# Mutating a helical minibinder against a Solanum RNase H family protein

A tryptophan was the only aromatic residue in the site studied here, a mostly helical surface of an RNase H family protein from Solanum. The site also held methionines, leucines, a threonine and charged residues of both signs. The binder was an 83-residue miniprotein that faced it with two helices.

Target sequence, possibly one domain of the protein: MEVMKNFTESQDKRIGSSIEKMGDRDRSDVRGQVYSILESPVFELYTTEQRIKAAMILCKDDKKMELFLRMGEHDRQTMMWMAVHDKL

Starting binder sequence: SNLSPEEKEELREYLRELIIDLEYDADKAEKRVLKQAKKVGSAIAKGDKEGADEHADELMKLLAVFEKISRNLDRARAHLAAV

This is the structural model for those sequences.
Amino acid sequence: MEVMKNFTESQDKRIGSSIEKMGDRDRSDVRGQVYSILESPVFELYTTEQRIKAAMILCKDDKKMELFLRMGEHDRQTMMWMAVHDKL
Amino acid sequence: SNLSPEEKEELREYLRELIIDLEYDADKAEKRVLKQAKKVGSAIAKGDKEGADEHADELMKLLAVFEKISRNLDRARAHLAAV
Repeated sequence: MEVMKNFTESQDKRIGSSIEKMGDRDRSDVRGQVYSILESPVFELYTTEQRIKAAMILCKDDKKMELFLRMGEHDRQTMMWMAVHDKL
Repeated sequence: SNLSPEEKEELREYLRELIIDLEYDADKAEKRVLKQAKKVGSAIAKGDKEGADEHADELMKLLAVFEKISRNLDRARAHLAAV
């Protein structure tokens, strides 16, 4: 942490702003992919309300979303179960 | 206020080593998450509600660890790029 203290405040602000912009854009693309997966036939037995709830919970954390996309189908079903049962 | 060229190179080397360690830790943490997710799924499939709840609690802890490491890795990579 303190090793970067000598970084000028201007440079710190530019780095922070750039990271946020990339994160926001990447997060938007990832959210779309999560929504698409949750609308797939794999989750047809869940209600529309349950799928929306899970999407909102998963999409609040960019690392959770990214992991969800890398998971296999069975692990995604576990994550859906976790979200619907308020375990996330 | 600005680092000398020598200090910048020392910082880059530190960040490169940190990134290698974080990449290893993140990969290990992800594998632990996936393994735990399978335990939860297995318990659900067997109707073992108490087991599923116990495994889910652990999965949440492992997810938090993975997420923290992943954010630190992002930050380290961004810092290295800015030096």

All structures and binding outcomes below were computed, and none was measured. Each trial mutated the current lead, initially the starting design, and was compared with it.

## 1. M60E

The predicted affinity of M60E came out far behind the current lead. Met60, on the binder's second helix, had rested against target Met82, Lys87 and Leu88, and the variant had no reliable bound structure. Glutamate could in principle pair with the lysine, but a charge beside methionine and leucine probably cost more than that offered.

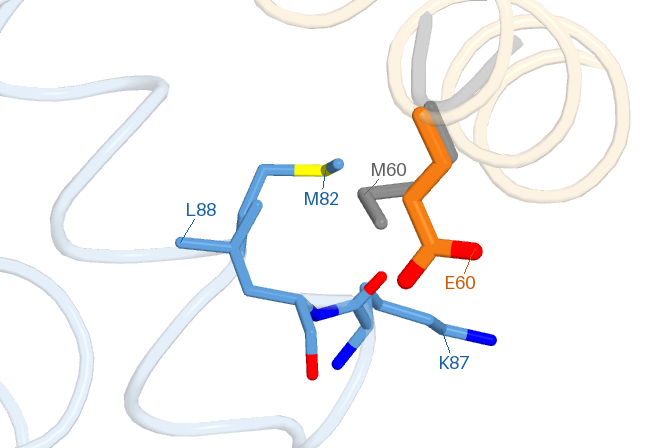
M60E laid onto the earlier pose near target Met82, Lys87 and Leu88, with the old side chain gray, the new one orange and target residues blue. Dashes in these pictures mark polar contacts in a single prediction; some don't hold up in repeat predictions, and the text doesn't count them.

## 2. G41Q

Bearing G41Q, the binder was predicted to bind much less strongly. Gly41, on its first helix, had only grazed target Thr78, and the variant could not be placed with confidence. The glycine may have marked a close approach that left no room for glutamine.

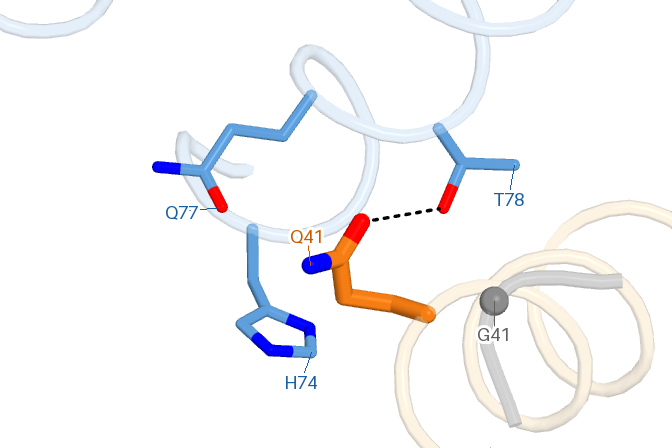
G41Q beside target His74, Gln77 and Thr78.

## 3. L34A/A37G/D53E

L34A/A37G/D53E greatly loosened the modelled hold on the target. Binder Leu34 had contacted target Met71, while Ala37 lay against target Asp75 and Thr78, hydrogen-bonding to the latter through the backbone. Binder Asp53 had paired with target Lys87. No dependable complex emerged. Lost nonpolar surface and a helix-weakening glycine were plausible causes, though neither was isolated.

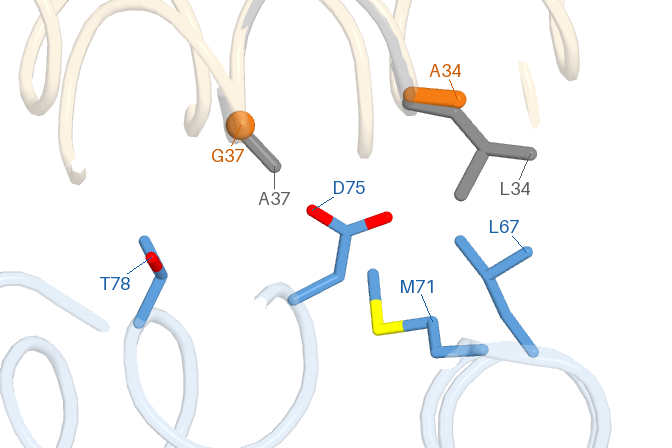
A37G and L34A laid onto the earlier pose near target Leu67, Met71, Asp75 and Thr78.

## 4. K38Y/L59V/R71K

In predicted affinity, K38Y/L59V/R71K fell well short of the current lead. Binder Lys38 and Arg71 had formed salt bridges with target Asp75 and Asp61, respectively, and binder Leu59 had touched target Met82. The variant's placement was uncertain. Tyrosine removed a charge, while valine and lysine shortened the reach of their positions, and any of these could have contributed.

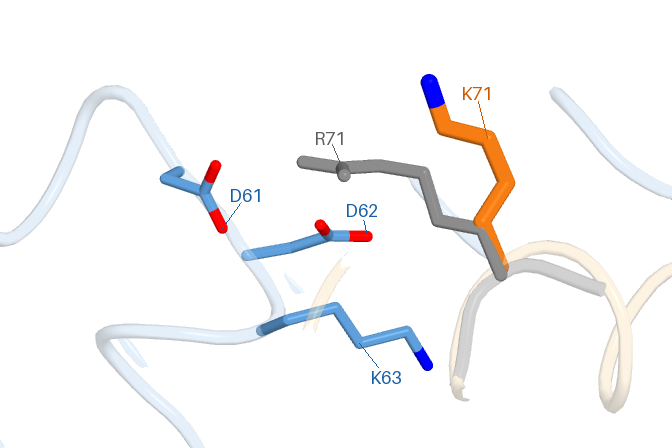
R71K laid onto the earlier pose near target Asp61, Asp62 and Lys63.

## 5. L3V/A56E/E67Q

With L3V/A56E/E67Q, the binder was expected to bind far more weakly, and no convincing complex formed. Leu3, in a binder loop, had lacked a stable target contact. A56E put a charge where alanine had met target Met82. E67Q removed a like-charge pairing with target Asp61, but also the charge needed for a salt bridge to target Lys64.

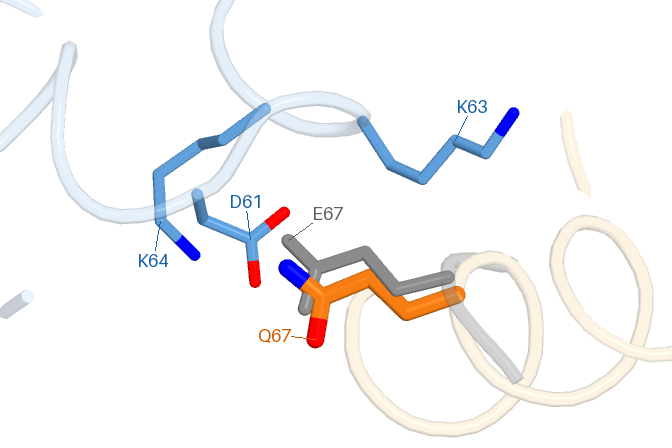
E67Q laid onto the earlier pose near target Asp61, Lys63 and Lys64.

## 6. D53F/H55N/R71Y

The computed effect of D53F/H55N/R71Y was a much looser hold, with no trustworthy pose. Aromatic rings replaced the binder's charged partners for target Lys87 and Asp61, whereas binder His55 had made no lasting contact. Losing those salt bridges was a reasonable, unconfirmed explanation.

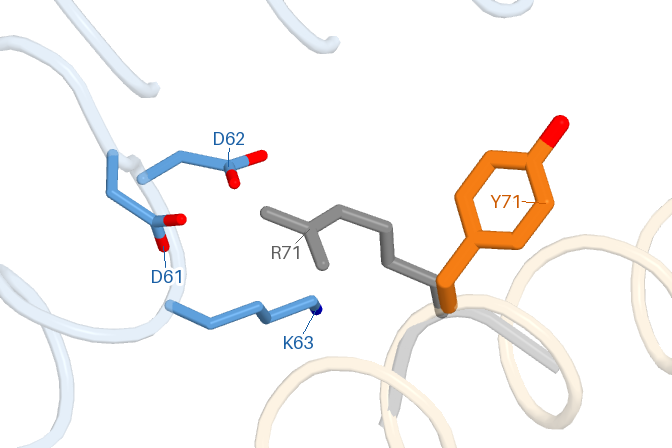
R71Y laid onto the earlier pose near target Asp61, Asp62 and Lys63.

## 7. I44P/L63V/H79A

I44P/L63V/H79A trailed the current lead widely in predicted affinity. Binder Ile44 had leaned on target Trp81 and binder Leu63 on target Met79, while binder His79 had no consistent partner. The variant found no reliable position. Proline may have distorted the first helix, and valine may have been too short to reach the methionine.

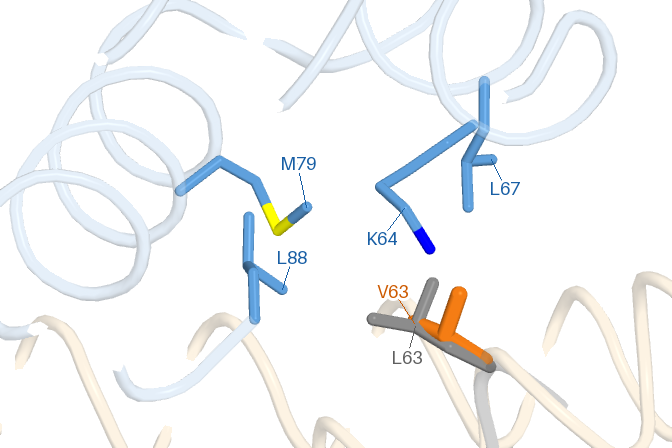
L63V laid onto the earlier pose near target Lys64, Leu67, Met79 and Leu88.

## 8. L11E/A37D/K38Q

Carrying L11E/A37D/K38Q, the binder was predicted to bind much less tightly and could not be placed dependably. Binder Leu11 had made no steady target contact. The other mutations put an acid next to target Asp75 and removed the lysine that had paired with it, plausibly turning attraction into repulsion.

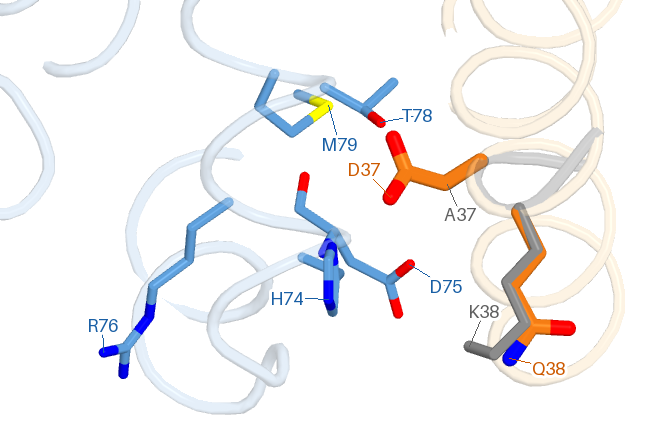
A37D and K38Q laid onto the earlier pose near target Asp75, Thr78 and Met79.

## 9. N2Q/D53E/F66I

N2Q/D53E/F66I sharply weakened the modelled hold and left the complex ill defined. Asn2 lay in a binder loop with no persistent contact. D53E lengthened the partner of target Lys87, and F66I removed a ring that had rested on target Leu67. These chemically mild changes could not be assigned individual effects.

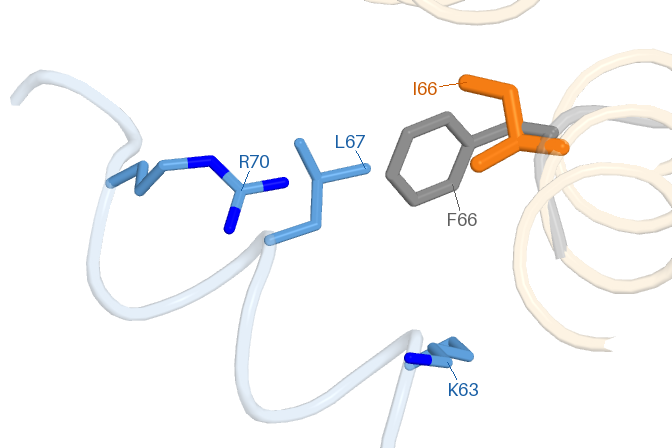
F66I laid onto the earlier pose near target Lys63, Leu67 and Arg70.

## 10. E30L/V33L/K38E

The predicted affinity of E30L/V33L/K38E ended far below that of the current lead, with no credible pose. Binder Glu30 and Val33 had both touched target Leu67, and Glu30 had also paired with target Arg70. The leucines added bulk while removing that bridge, and K38E set a like charge opposite target Asp75. Poorer charge matching was a likely contributor.

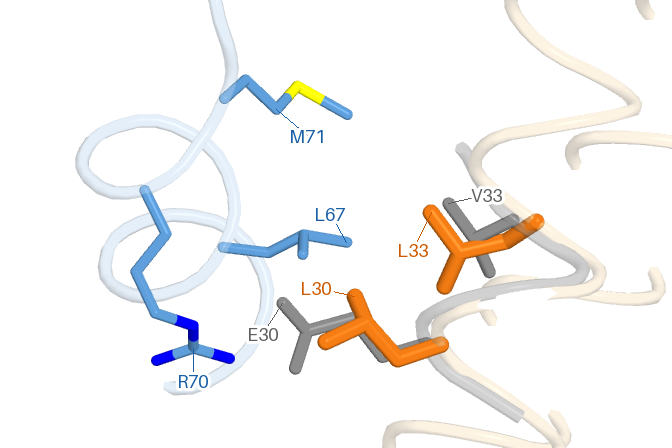
E30L and V33L laid onto the earlier pose near target Leu67, Arg70 and Met71.

## 11. A56V

With A56V alone, the binder was expected to bind far less strongly. Ala56, on its second helix, had sat against target Met82, and the variant gave no reliable complex. Together with the glutamate variant in trial 5, this suggested little room for a larger side chain. Valine also suits helices less well than alanine.

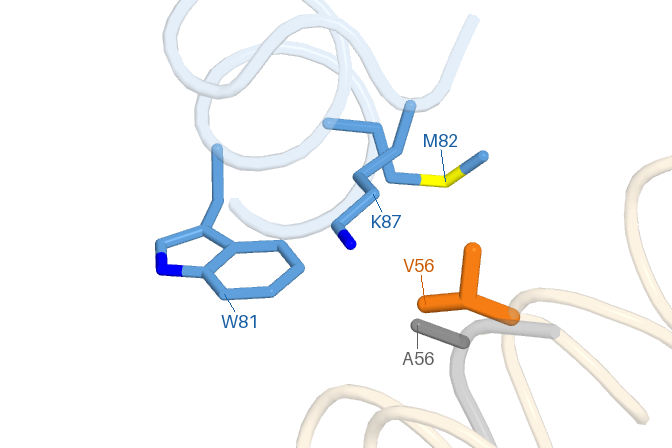
A56V beside target Trp81, Met82 and Lys87.

## 12. A37L/F66W/H79A

A37L/F66W/H79A tightened the predicted hold and became the current lead. Binder Leu37 still met target Asp75 and Thr78 and also reached Met71 and Met79. Binder Trp66 covered target Lys63 as well as Leu67, while binder Ala79 merely brushed target Ile15.

The binder shifted, bringing its Val40 against target Met82. Binder Val33, Ala56 and Met60 lost their contacts with target Leu67, Met82 and Lys87, respectively. Broader nonpolar packing by leucine and tryptophan probably outweighed these losses, although no single mutation could be credited.

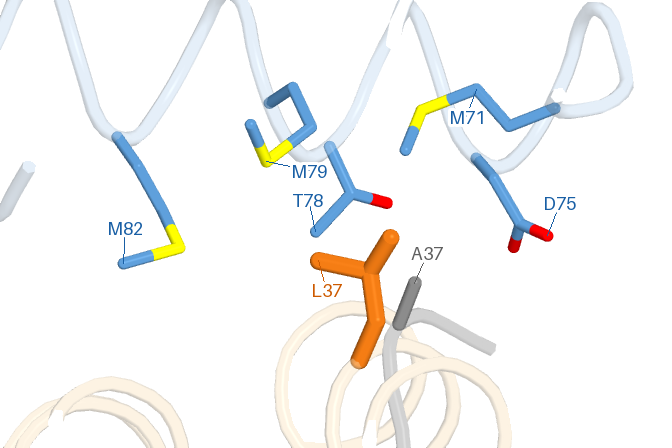
A37L among target Met71, Asp75, Thr78, Met79 and Met82.

## 13. L11I

L11I came out behind the current lead in predicted affinity. In that lead, Leu11 on the binder's first helix touched target Met4 and Phe7, outside the main site. Isoleucine kept neither contact consistently, perhaps because it branches closer to the backbone.

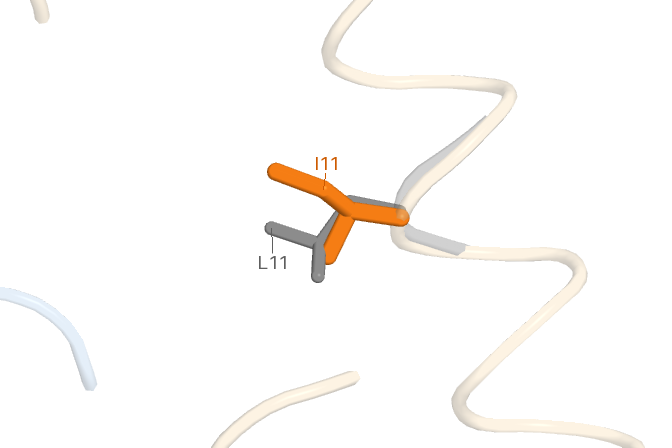
L11I, with the old binder laid onto the new pose and no target residue close enough to be drawn.

## 14. L63F

Bearing L63F, the binder was predicted to bind more strongly, and this variant became the current lead. In the shifted pose, binder Leu63 had only skimmed target Lys64, Leu67 and Leu88. Phenylalanine settled against target Lys64 and Met79, apparently filling space that leucine had left open. Binder Leu34 gained contact with target Leu67, while binder Ser70 lost a hydrogen bond to target Lys63.

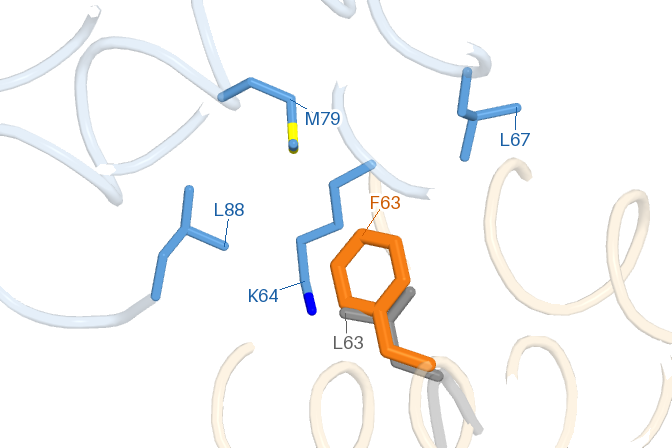
L63F near target Lys64, Leu67, Met79 and Leu88, with the old binder laid onto the new pose.

## 15. L37A/I44V/W66F

L37A/I44V/W66F made the computed hold much looser. Binder Ala37 lost target Met71 and Met79 and scarcely reached Asp75 and Thr78. Binder Phe66 kept target Leu67 but lost Lys63, while binder Val44 still met target Trp81.

The pose moved, restoring some starting contacts, including binder Val33 with target Leu67 and binder Ala56 with target Met82, but breaking those of Leu34 and Val40 with the same partners. The result supported the value of bulk at binder positions 37 and 66, without separating them or excluding an effect of I44V.

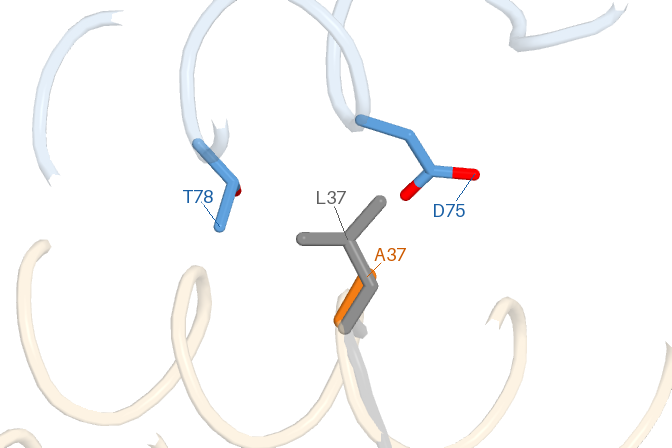
L37A near target Asp75 and Thr78, with the old binder laid onto the new pose.

## 16. L34V/L37K/F63Y

The predicted affinity of L34V/L37K/F63Y lagged far behind the current lead, and its pose was unreliable. Valine shortened the binder residue lying on target Leu67 and Met71. Lysine introduced a charge between target Met71 and Met79, albeit near Asp75, and tyrosine added a hydroxyl to the ring against target Lys64 and Met79. Polar groups in this largely nonpolar patch may have been costly.

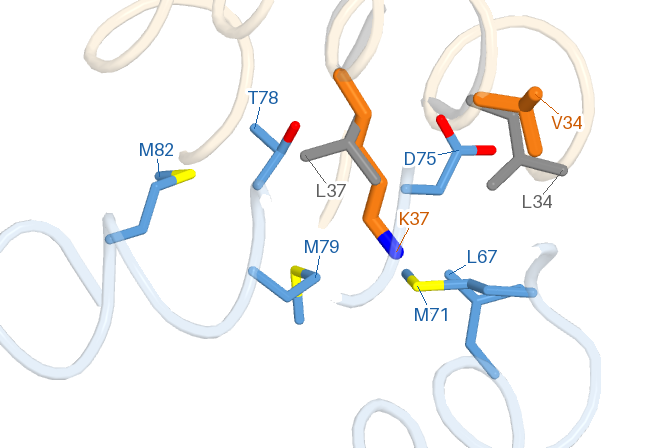
L37K and L34V laid onto the earlier pose near target Leu67, Met71, Asp75 and Met79.

## 17. R16M

With R16M, the binder was expected to bind about as strongly as before, and the current lead was retained. Neither arginine nor methionine at this first-helix position made a lasting target contact, consistent with the neutral result.

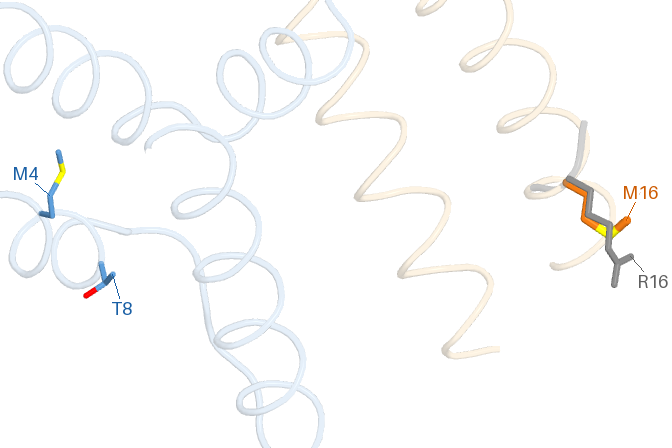
R16M with target Met4 and Thr8.

## 18. R77P

R77P left the modelled hold about the same and was not carried forward. Neither residue engaged the target steadily, although the pose shifted and binder Ser70 regained its hydrogen bond to target Lys63. Proline may have been tolerated because it lay near the binder's C-terminus, beyond the contacting stretch of the second helix.

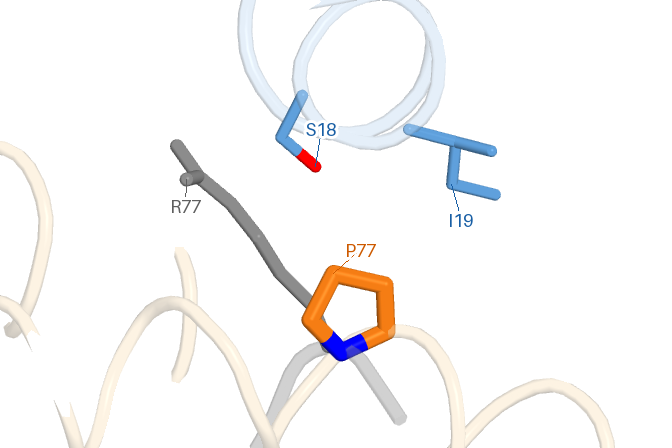
R77P with target Ser18 and Ile19, the old binder laid onto the new pose.

## 19. D74E

D74E finished behind the current lead in predicted affinity. Both aspartate and glutamate at this second-helix position formed a salt bridge with target Lys63, so the contacts did not explain the decline.

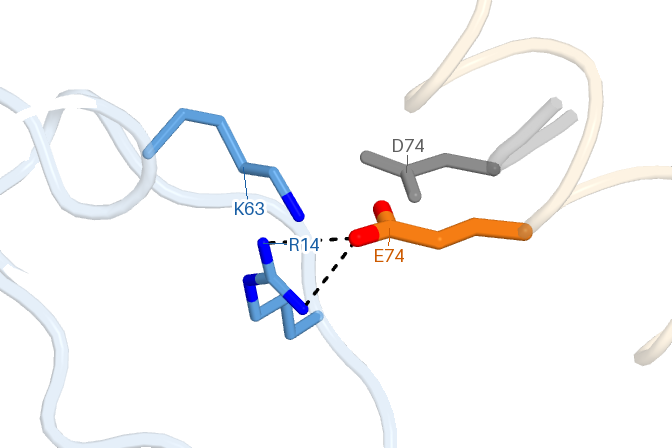
D74E with target Arg14 and Lys63.

## What the predictions favored

The best design, from trial 14, carried A37L/L63F/F66W/H79A. It was predicted to bind far better than the starting design, with a confidently modelled interface.

Final binder sequence: SNLSPEEKEELREYLRELIIDLEYDADKAEKRVLKQLKKVGSAIAKGDKEGADEHADELMKLFAVWEKISRNLDRARAALAAV

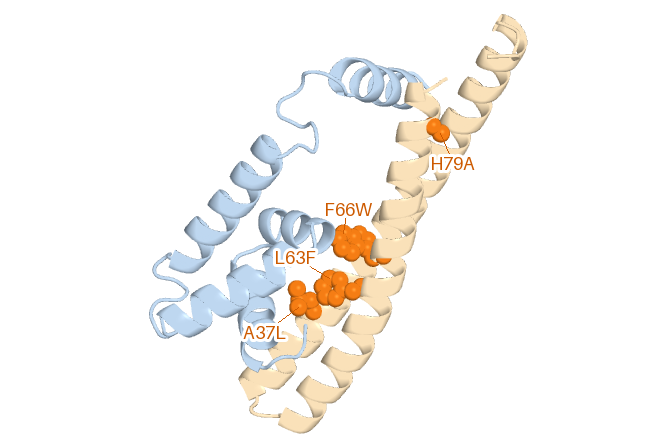
The whole final complex, with the target pale blue, the binder pale orange and side chains that differ from the start as orange spheres.

The predictions favored large nonpolar side chains over the patch formed by target Leu67, Met71 and Met79, supplied by binder Leu34, Leu37, Phe63 and Trp66. Among these, only the benefit of Phe63 was isolated. Binder Val40, Ile44, Leu59 and Met60 extended the packing across target Thr78, Trp81, Met82 and Leu88.

Complementary charges bordered this core. Binder Glu30, Asp53, Glu67 and Asp74 paired with target Arg70, Lys87, Lys64 and Lys63, respectively, and binder Lys38 and Arg71 with target Asp75 and Asp61. Variants that removed such charges fared poorly in the models, though always alongside other mutations.

The predictions disfavored added bulk at binder positions 41 and 56, both tested in the starting design, and charge at position 60 or, less certainly, 37. Even conservative swaps at positions 11 and 74 lowered predicted affinity. Overall, the models favored filling the nonpolar center while keeping small residues at close approaches and preserving the surrounding salt bridges.